Client: What is the target, and where does the binder sit on it?

Consultant: It is a C2 domain-containing protein from Gregarina niphandrodes, possibly just one domain of it. The binder, a nanobody, is modelled against a patch of strands and neighbouring loops. Every structure and outcome here comes from computational prediction, and none from laboratory measurement.

Client: The target sequence is: MQLSVTIHSAAGFQKHTGLVDKTDIYVELQCGAQSWRTSVAKDAGSHGSFEETWTFEADPGLSEILIKACDAKHLQSDELLAQGKIHFDQRPGFFYTGEVALQDDKHGREPCIRMTIQCS

The starting nanobody is: QVQLQESGGGLVQPGGSLTLSCAASGYTSSDSDMGWFRQAPGKENEGVAAIWSGDDRTTYADSVKGRFTISRDNAKDTVYLRMNSLKPEDTAIYYCASFPYDGGSGPRQKYWGQGTQVTVSS

In silico complex, binder last:
């Protein structure tokens, strides 16, 4: 079944008080064996806008999208900032839009992603 | 596509200085962050310095802080690495790198130049 997944925005990735470092964010999605990522939003620790859509054929029986928010690094490997998942029903006309809370076990932040999922 | 061309490598004595240049060309060169990496014999590739497009922010590996300076001349689409107080452990092939911001399938990629040799020896 064809899925369209739109990442609208990300928020809640601010660094600790007293730091001047900026955080450049991208969102990575995985559904079964398929994956995709947004472009990098510069200086998006408090809020980043994407408005980017991934359209793909989902394998039958899949009902979950894994979500990772990553910090785009230059001299080091990119850093996983937070992750989560969202459930969907693989049926014609399924539609979801809203905020998805992500887990940030290391930093005590409450990051979220605003996204839309449509099945056709 | 971004094309990267390094120059300025060579042989230098300990305590000496060199400046590396990286000329960038292509439609995406002005919208990319840029950096320098190095690979010494028998070692893993190491990030040395990077400079953000648009806001002049820079970052350095701890091993080179205070000795190396990255800069950009936007009029020439050129990035420089000024290396002072060179040590034998700075001997490596130095690579210019470009960090595009585009999304898509697969892992986030860097684009690389061909490299220039820097040798610090008596």

Numbering runs sequentially along each chain, with no antibody scheme. The first step makes the replacements R57G, F99L and S105V in the nanobody. What happens?

Consultant: The set is predicted to be neutral, so the start remains the incumbent, the best design so far. In CDR2, Gly57 gives up arginine's salt bridge to target Asp24 and its contact with Lys22. In CDR3, Leu99 still rests against target His74, while Val105 gains a backbone hydrogen bond to target Arg37. Gains and losses may cancel.

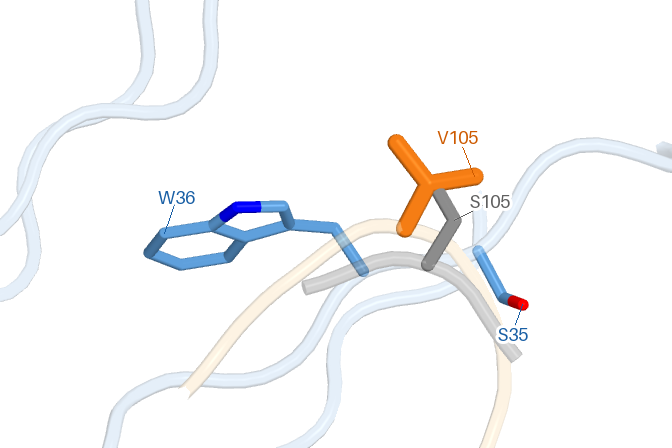
S105V beside target Ser35 and Trp36, with the old side chain gray, the new one orange and target residues blue. Each close-up shows one of several predicted models, with close polar atoms joined by dashes; a bond that most other predictions lack is treated as absent in the text.

Client: What about S53G, R57H and F99Q?

Consultant: Predicted affinity decreases sharply. In the incumbent, Ser53 hydrogen-bonds to target Lys42, Arg57 pairs with target Asp24, and Phe99 leans on target His74. The variant cannot be placed reliably, so its contacts are unknown and no single replacement takes the blame.

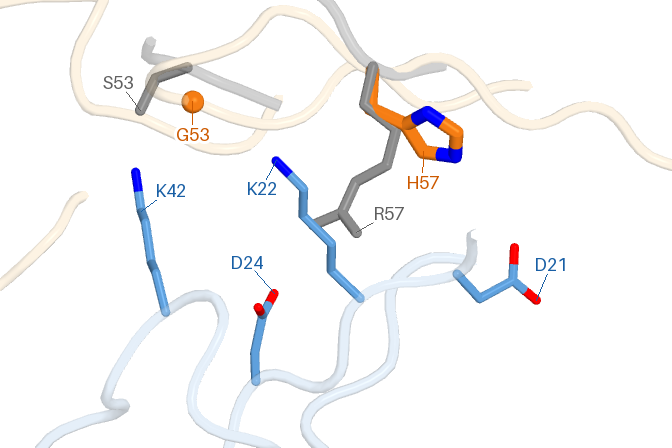
R57H and S53G laid onto the incumbent's pose, near target Asp21, Lys22, Asp24 and Lys42.

Client: And D31G, in CDR1?

Consultant: It is predicted to be neutral and is not kept. Neither aspartate nor glycine makes a lasting contact with the target here, which probably explains the indifference.

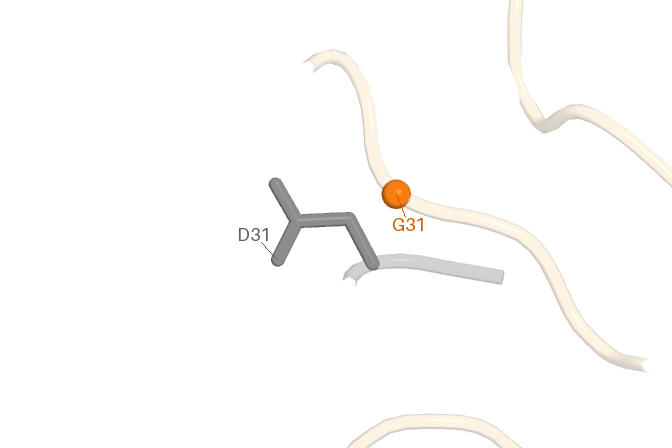
D31G, with no target residue near enough to draw.

Client: How do D33S, R57S and R108S fare?

Consultant: They are predicted to be strongly deleterious. Binder Asp33 normally hydrogen-bonds to target His74, and Arg57 pairs with target Asp24. Arg108, in CDR3, lies against target Tyr26, Arg37 and Ala72, bonds to the Lys73 backbone and forms a salt bridge with Asp78. Short serines presumably cannot cover those roles, though no dependable arrangement emerges to show it.

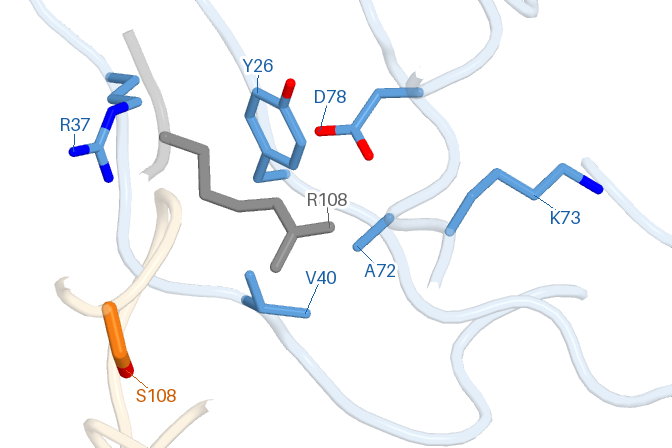
R108S overlaid on the incumbent's pose, among target Tyr26, Arg37, Lys73 and Asp78.

Client: What does R108V do alone?

Consultant: It is predicted to diminish binding. Of arginine's target partners, valine retains only Arg37. Binder Tyr101 picks up target Ala72 and the Lys73 backbone, but that apparently does not make up for the lost reach and the salt bridge to Asp78.

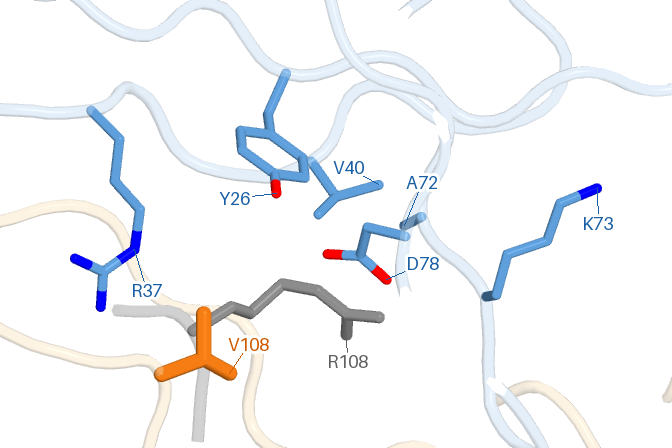
R108V with target Tyr26, Arg37, Ala72, Lys73 and Asp78.

Client: And R108L?

Consultant: It is inferior to the incumbent by the score. Leucine reaches more of the target than valine, touching Tyr26, Arg37 and Val40, but it cannot pair with Asp78 or hydrogen-bond to Lys73. This suggests that hydrophobic contact supplies only part of what arginine offers.

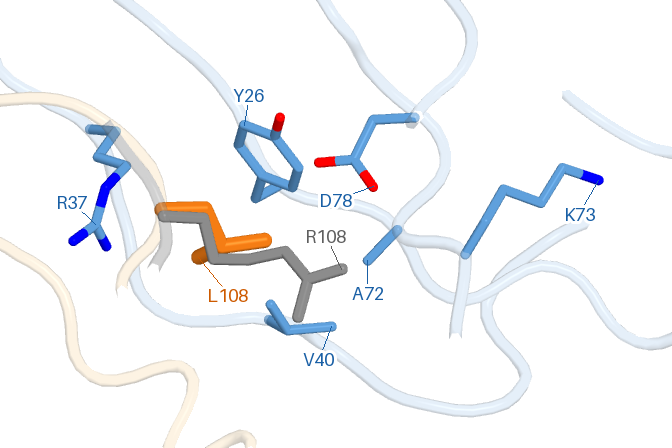
R108L with target Tyr26, Arg37, Val40 and Asp78.

Client: Suppose R108L comes with R57L and G106N.

Consultant: Predicted affinity decreases greatly, and the variant's placement is uncertain. Both arginines that form salt bridges are gone, as is binder Gly106, whose backbone bonds to target Arg37. The drop exceeds that of R108L alone, so the added replacements seem to cost something, in unknown shares.

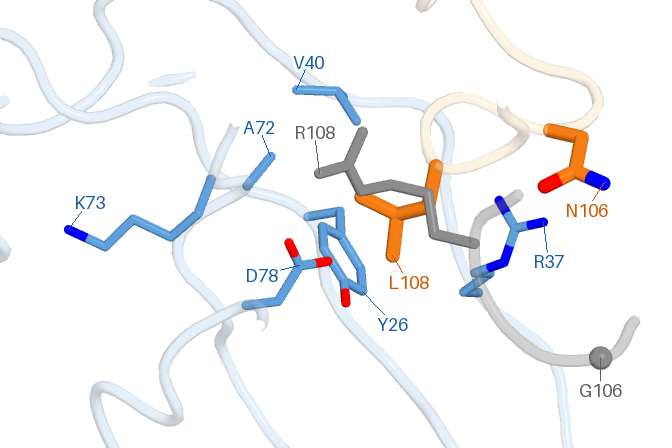
R108L and G106N laid onto the incumbent's pose, near target Tyr26, Arg37 and Asp78.

Client: What comes of Y101F, D102E and G104R, all in CDR3?

Consultant: The step is predicted to be deleterious. Binder Tyr101 touches target Val40 and Lys42 and pairs backbone to backbone with Val40, whereas Phe101 holds no stable contact. Glu102 only grazes target Arg37, losing a backbone hydrogen bond, while Arg104 keeps its own backbone pairing with that residue. The loop seems to loosen, but the cause is not isolated.

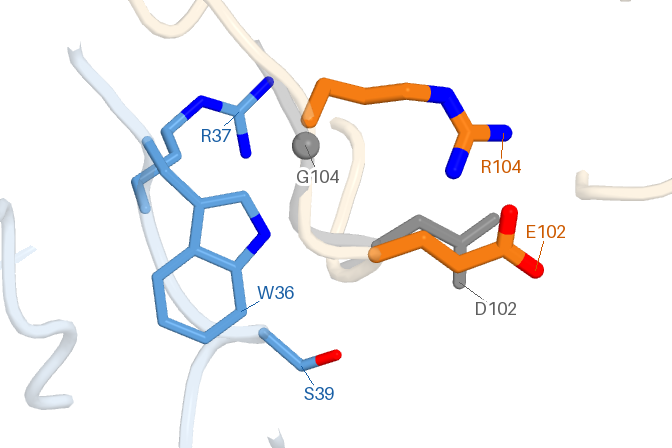
G104R and D102E beside target Trp36, Arg37 and Ser39.

Client: What about F99M?

Consultant: It is predicted to boost binding, and this variant becomes the incumbent. Methionine lies against target His74, as phenylalanine does. Elsewhere, binder Gly104 and Ser105 gain backbone hydrogen bonds to target Arg37, binder Arg57 trades target Asp24 and Lys22 for a salt bridge with Asp43, and binder Ser53 loses a hydrogen bond to target Lys42. A flexible side chain may let the loops settle differently than a rigid ring does.

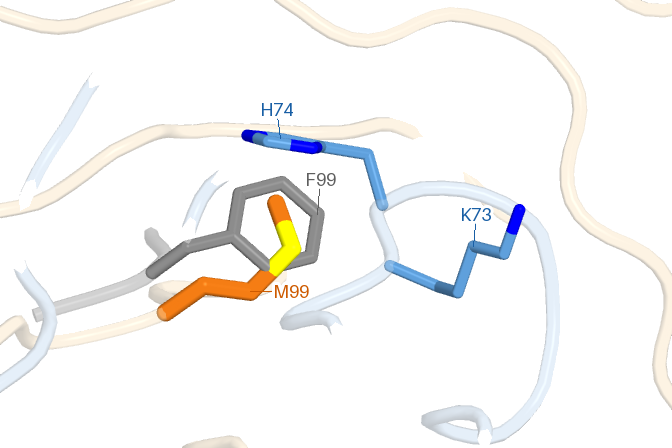
F99M beside target Lys73 and His74.

Client: With Met99 carried forward, what does G104M do?

Consultant: It is far inferior by the score. Met104 keeps the backbone pairing with target Arg37 and adds side-chain contact, but loses glycine's other hydrogen bond to it. Binder Tyr101 also loses a hydrogen bond to target Lys42. These shifts hardly explain so large a drop; perhaps the loop relies on glycine's backbone freedom.

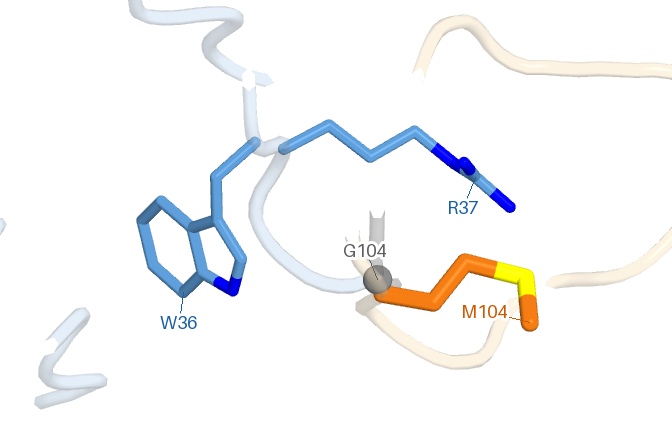
G104M beside target Trp36 and Arg37.

Client: And R108Y?

Consultant: It is predicted to diminish binding severely. Tyrosine preserves the contacts with target Tyr26, Arg37, Val40 and Ala72 and adds a backbone hydrogen bond to Glu28, yet it meets Asp78 without a salt bridge. Valine, leucine and tyrosine all lack positive charge, which is the likeliest shared shortcoming.

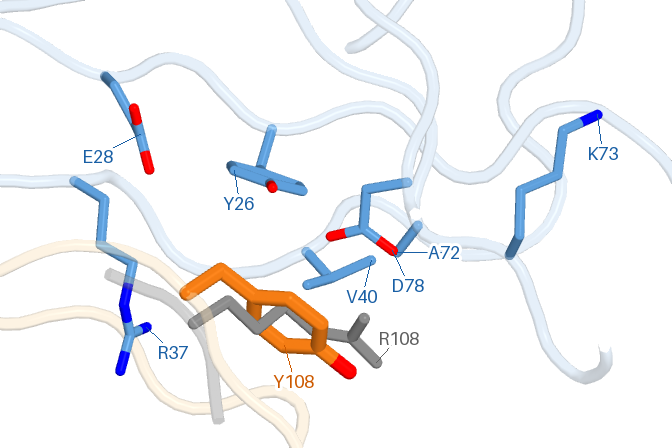
R108Y among target Tyr26, Glu28, Arg37, Val40, Ala72 and Asp78.

Client: How does the step with D33R, D55Q and R108L turn out?

Consultant: It is predicted to be highly deleterious. Arg33 still touches target His74 but hydrogen-bonds to the Lys73 backbone instead. Gln55 loses a faint contact with target Lys42, and Leu108 retains only target Arg37. New salt bridges elsewhere, from binder Asp31 to target Lys42 and binder Arg57 to target Asp24, do not rescue it. R108L probably contributes, given its effect alone.

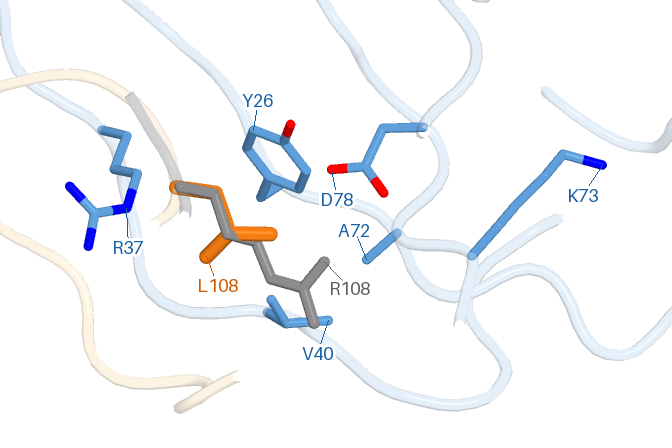
R108L near target Tyr26, Arg37, Val40, Ala72 and Asp78.

Client: What happens with W52N, in CDR2?

Consultant: Predicted affinity decreases. Tryptophan both covers target His74 and hydrogen-bonds to target Asp24. Asparagine does neither, bonding to target Lys42 instead, while binder Ser53 and Tyr101 lose their hydrogen bonds to that lysine. A small amide seems a poor substitute for a broad ring with its own hydrogen-bond donor.

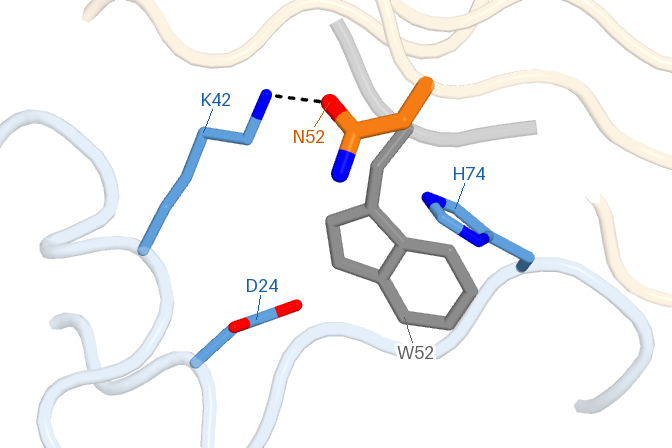
W52N with target Asp24, Lys42 and His74.

Client: And W52N together with R57K and G104M?

Consultant: That combination is far inferior by the score, with no trustworthy binding geometry. W52N and G104M are each unfavourable alone, so the result says little about whether Lys57 could maintain arginine's salt bridge to target Asp43.

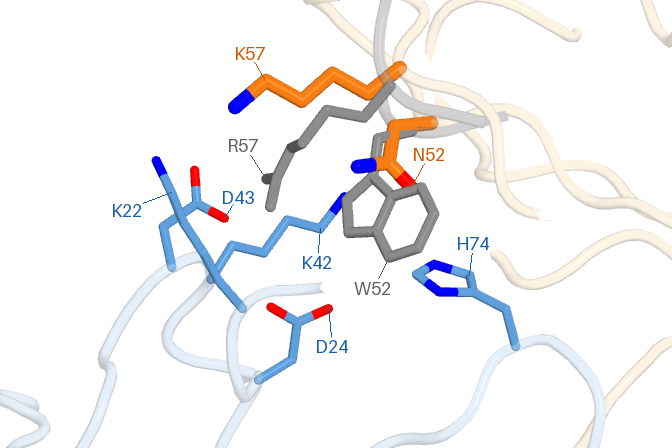
W52N and R57K near target Asp24, Lys42, Asp43 and His74.

Client: What of G54E, D102W and R108Y?

Consultant: They are predicted to diminish binding greatly. In the incumbent, Gly54 only brushes target Lys42, and Asp102 skims target Arg37 and Ser39. The new complex is too uncertain to read, but R108Y removes the charge facing target Asp78 and is very costly even alone.

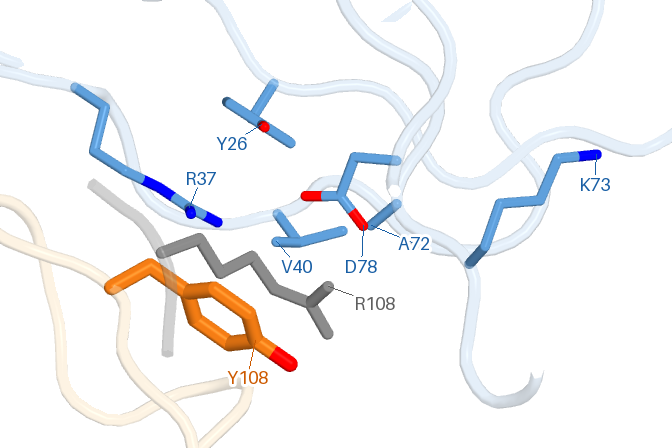
R108Y with target Tyr26, Arg37, Lys73 and Asp78.

Client: How about S53K, Y101R and G103Q?

Consultant: This step is predicted to be beneficial, and all three replacements enter the incumbent. Arg101 keeps tyrosine's contact and backbone pairing with target Val40, adds another hydrogen bond to that backbone, and exchanges contact with target Lys42 for a salt bridge to Asp24. That acid lies near binder Asp33, so a positive charge may ease their repulsion. Gln103 settles against target Trp36 and Thr38, where glycine offers little surface. Lys53 preserves a backbone hydrogen bond to target Lys42, which now also pairs with binder Asp55. The credit belongs to the set, since none is tested alone.

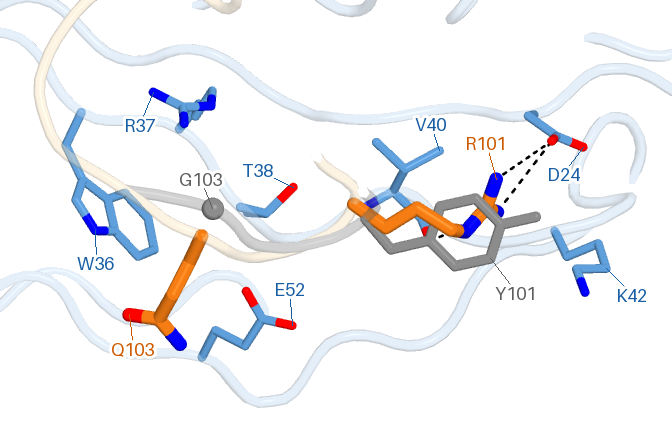
Y101R and G103Q with target Asp24, Trp36, Thr38, Val40 and Lys42.

Client: From there, what does R101P do?

Consultant: Predicted affinity decreases steeply. Proline loses the salt bridge to target Asp24 and every contact with Val40. It has no charge and no backbone amide hydrogen to donate, and its ring restricts the chain, so it probably disrupts how this loop lies along the target.

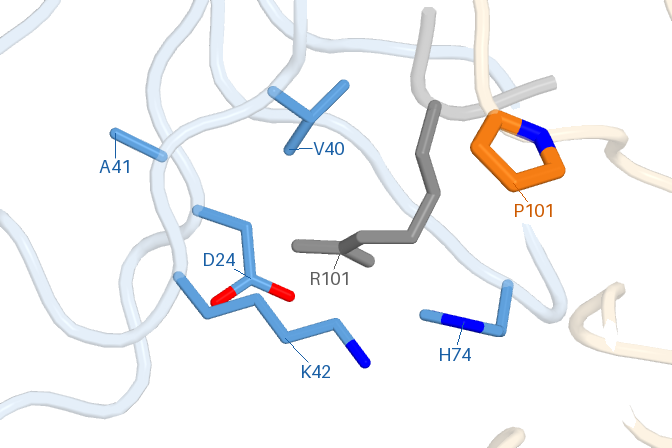
R101P near target Asp24, Val40, Ala41 and Lys42.

Client: And T59W, M99W and R101F?

Consultant: They are predicted to be strongly deleterious, and the incumbent stands. Its Thr59 touches target Leu75, its Met99 meets target His74, and its Arg101 holds target Asp24 and Val40. Bulky rings may crowd the site, and phenylalanine cannot form the salt bridge, but without a credible placement this remains inference.

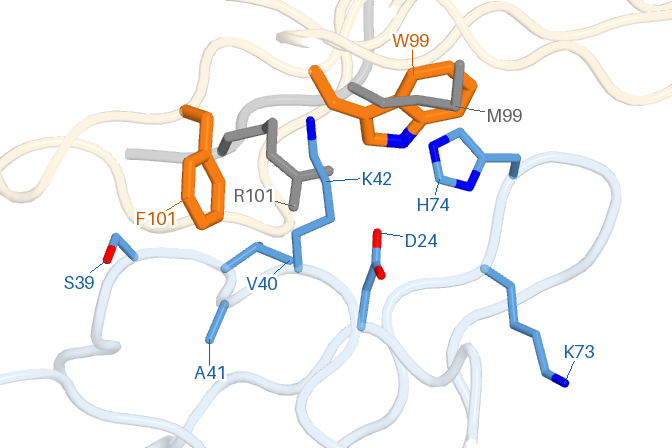
R101F and M99W laid onto the incumbent's pose, near target Asp24, Val40, Lys42 and His74.

Client: Which design is best overall?

Consultant: The one carrying S53K, F99M, Y101R and G103Q. It is far superior to the start by the score, and its interface is predicted with confidence.

Its sequence is: QVQLQESGGGLVQPGGSLTLSCAASGYTSSDSDMGWFRQAPGKENEGVAAIWKGDDRTTYADSVKGRFTISRDNAKDTVYLRMNSLKPEDTAIYYCASMPRDQGSGPRQKYWGQGTQVTVSS

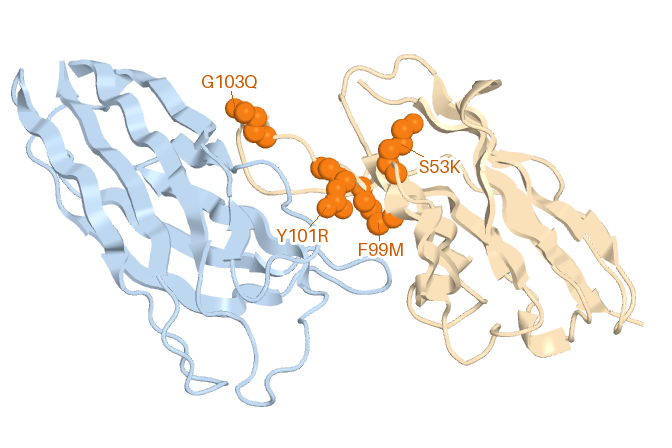
The whole final complex, with the target pale blue, the binder pale orange and side chains that differ from the start as orange spheres.

Client: So what does this target want from a binder?

Consultant: The predictions favor long, positive side chains that reach the target's acids while lying across nearby surface. The clearest case is binder Arg108, facing target Asp78. Binder Arg101, facing target Asp24, fits the pattern, though its gain comes in company with Lys53 and Gln103.

Around target His74, they favor the binder's broad Trp52, a flexible Met99 and a hydrogen bond from Asp33, while binder Phe37 and Thr59 cover target Leu75. Of these, only positions 52 and 99 are tested singly. They also favor a CDR3 backbone that can hydrogen-bond to target Ser35, Arg37 and Val40, through binder positions 101 and 104 to 106, with glycine kept at 104.

They argue against uncharged residues at binder position 108, proline at 101, bulk at 104 and a small side chain at 52. Position 31 tolerates glycine, but changing several contact residues at once usually lowers predicted affinity.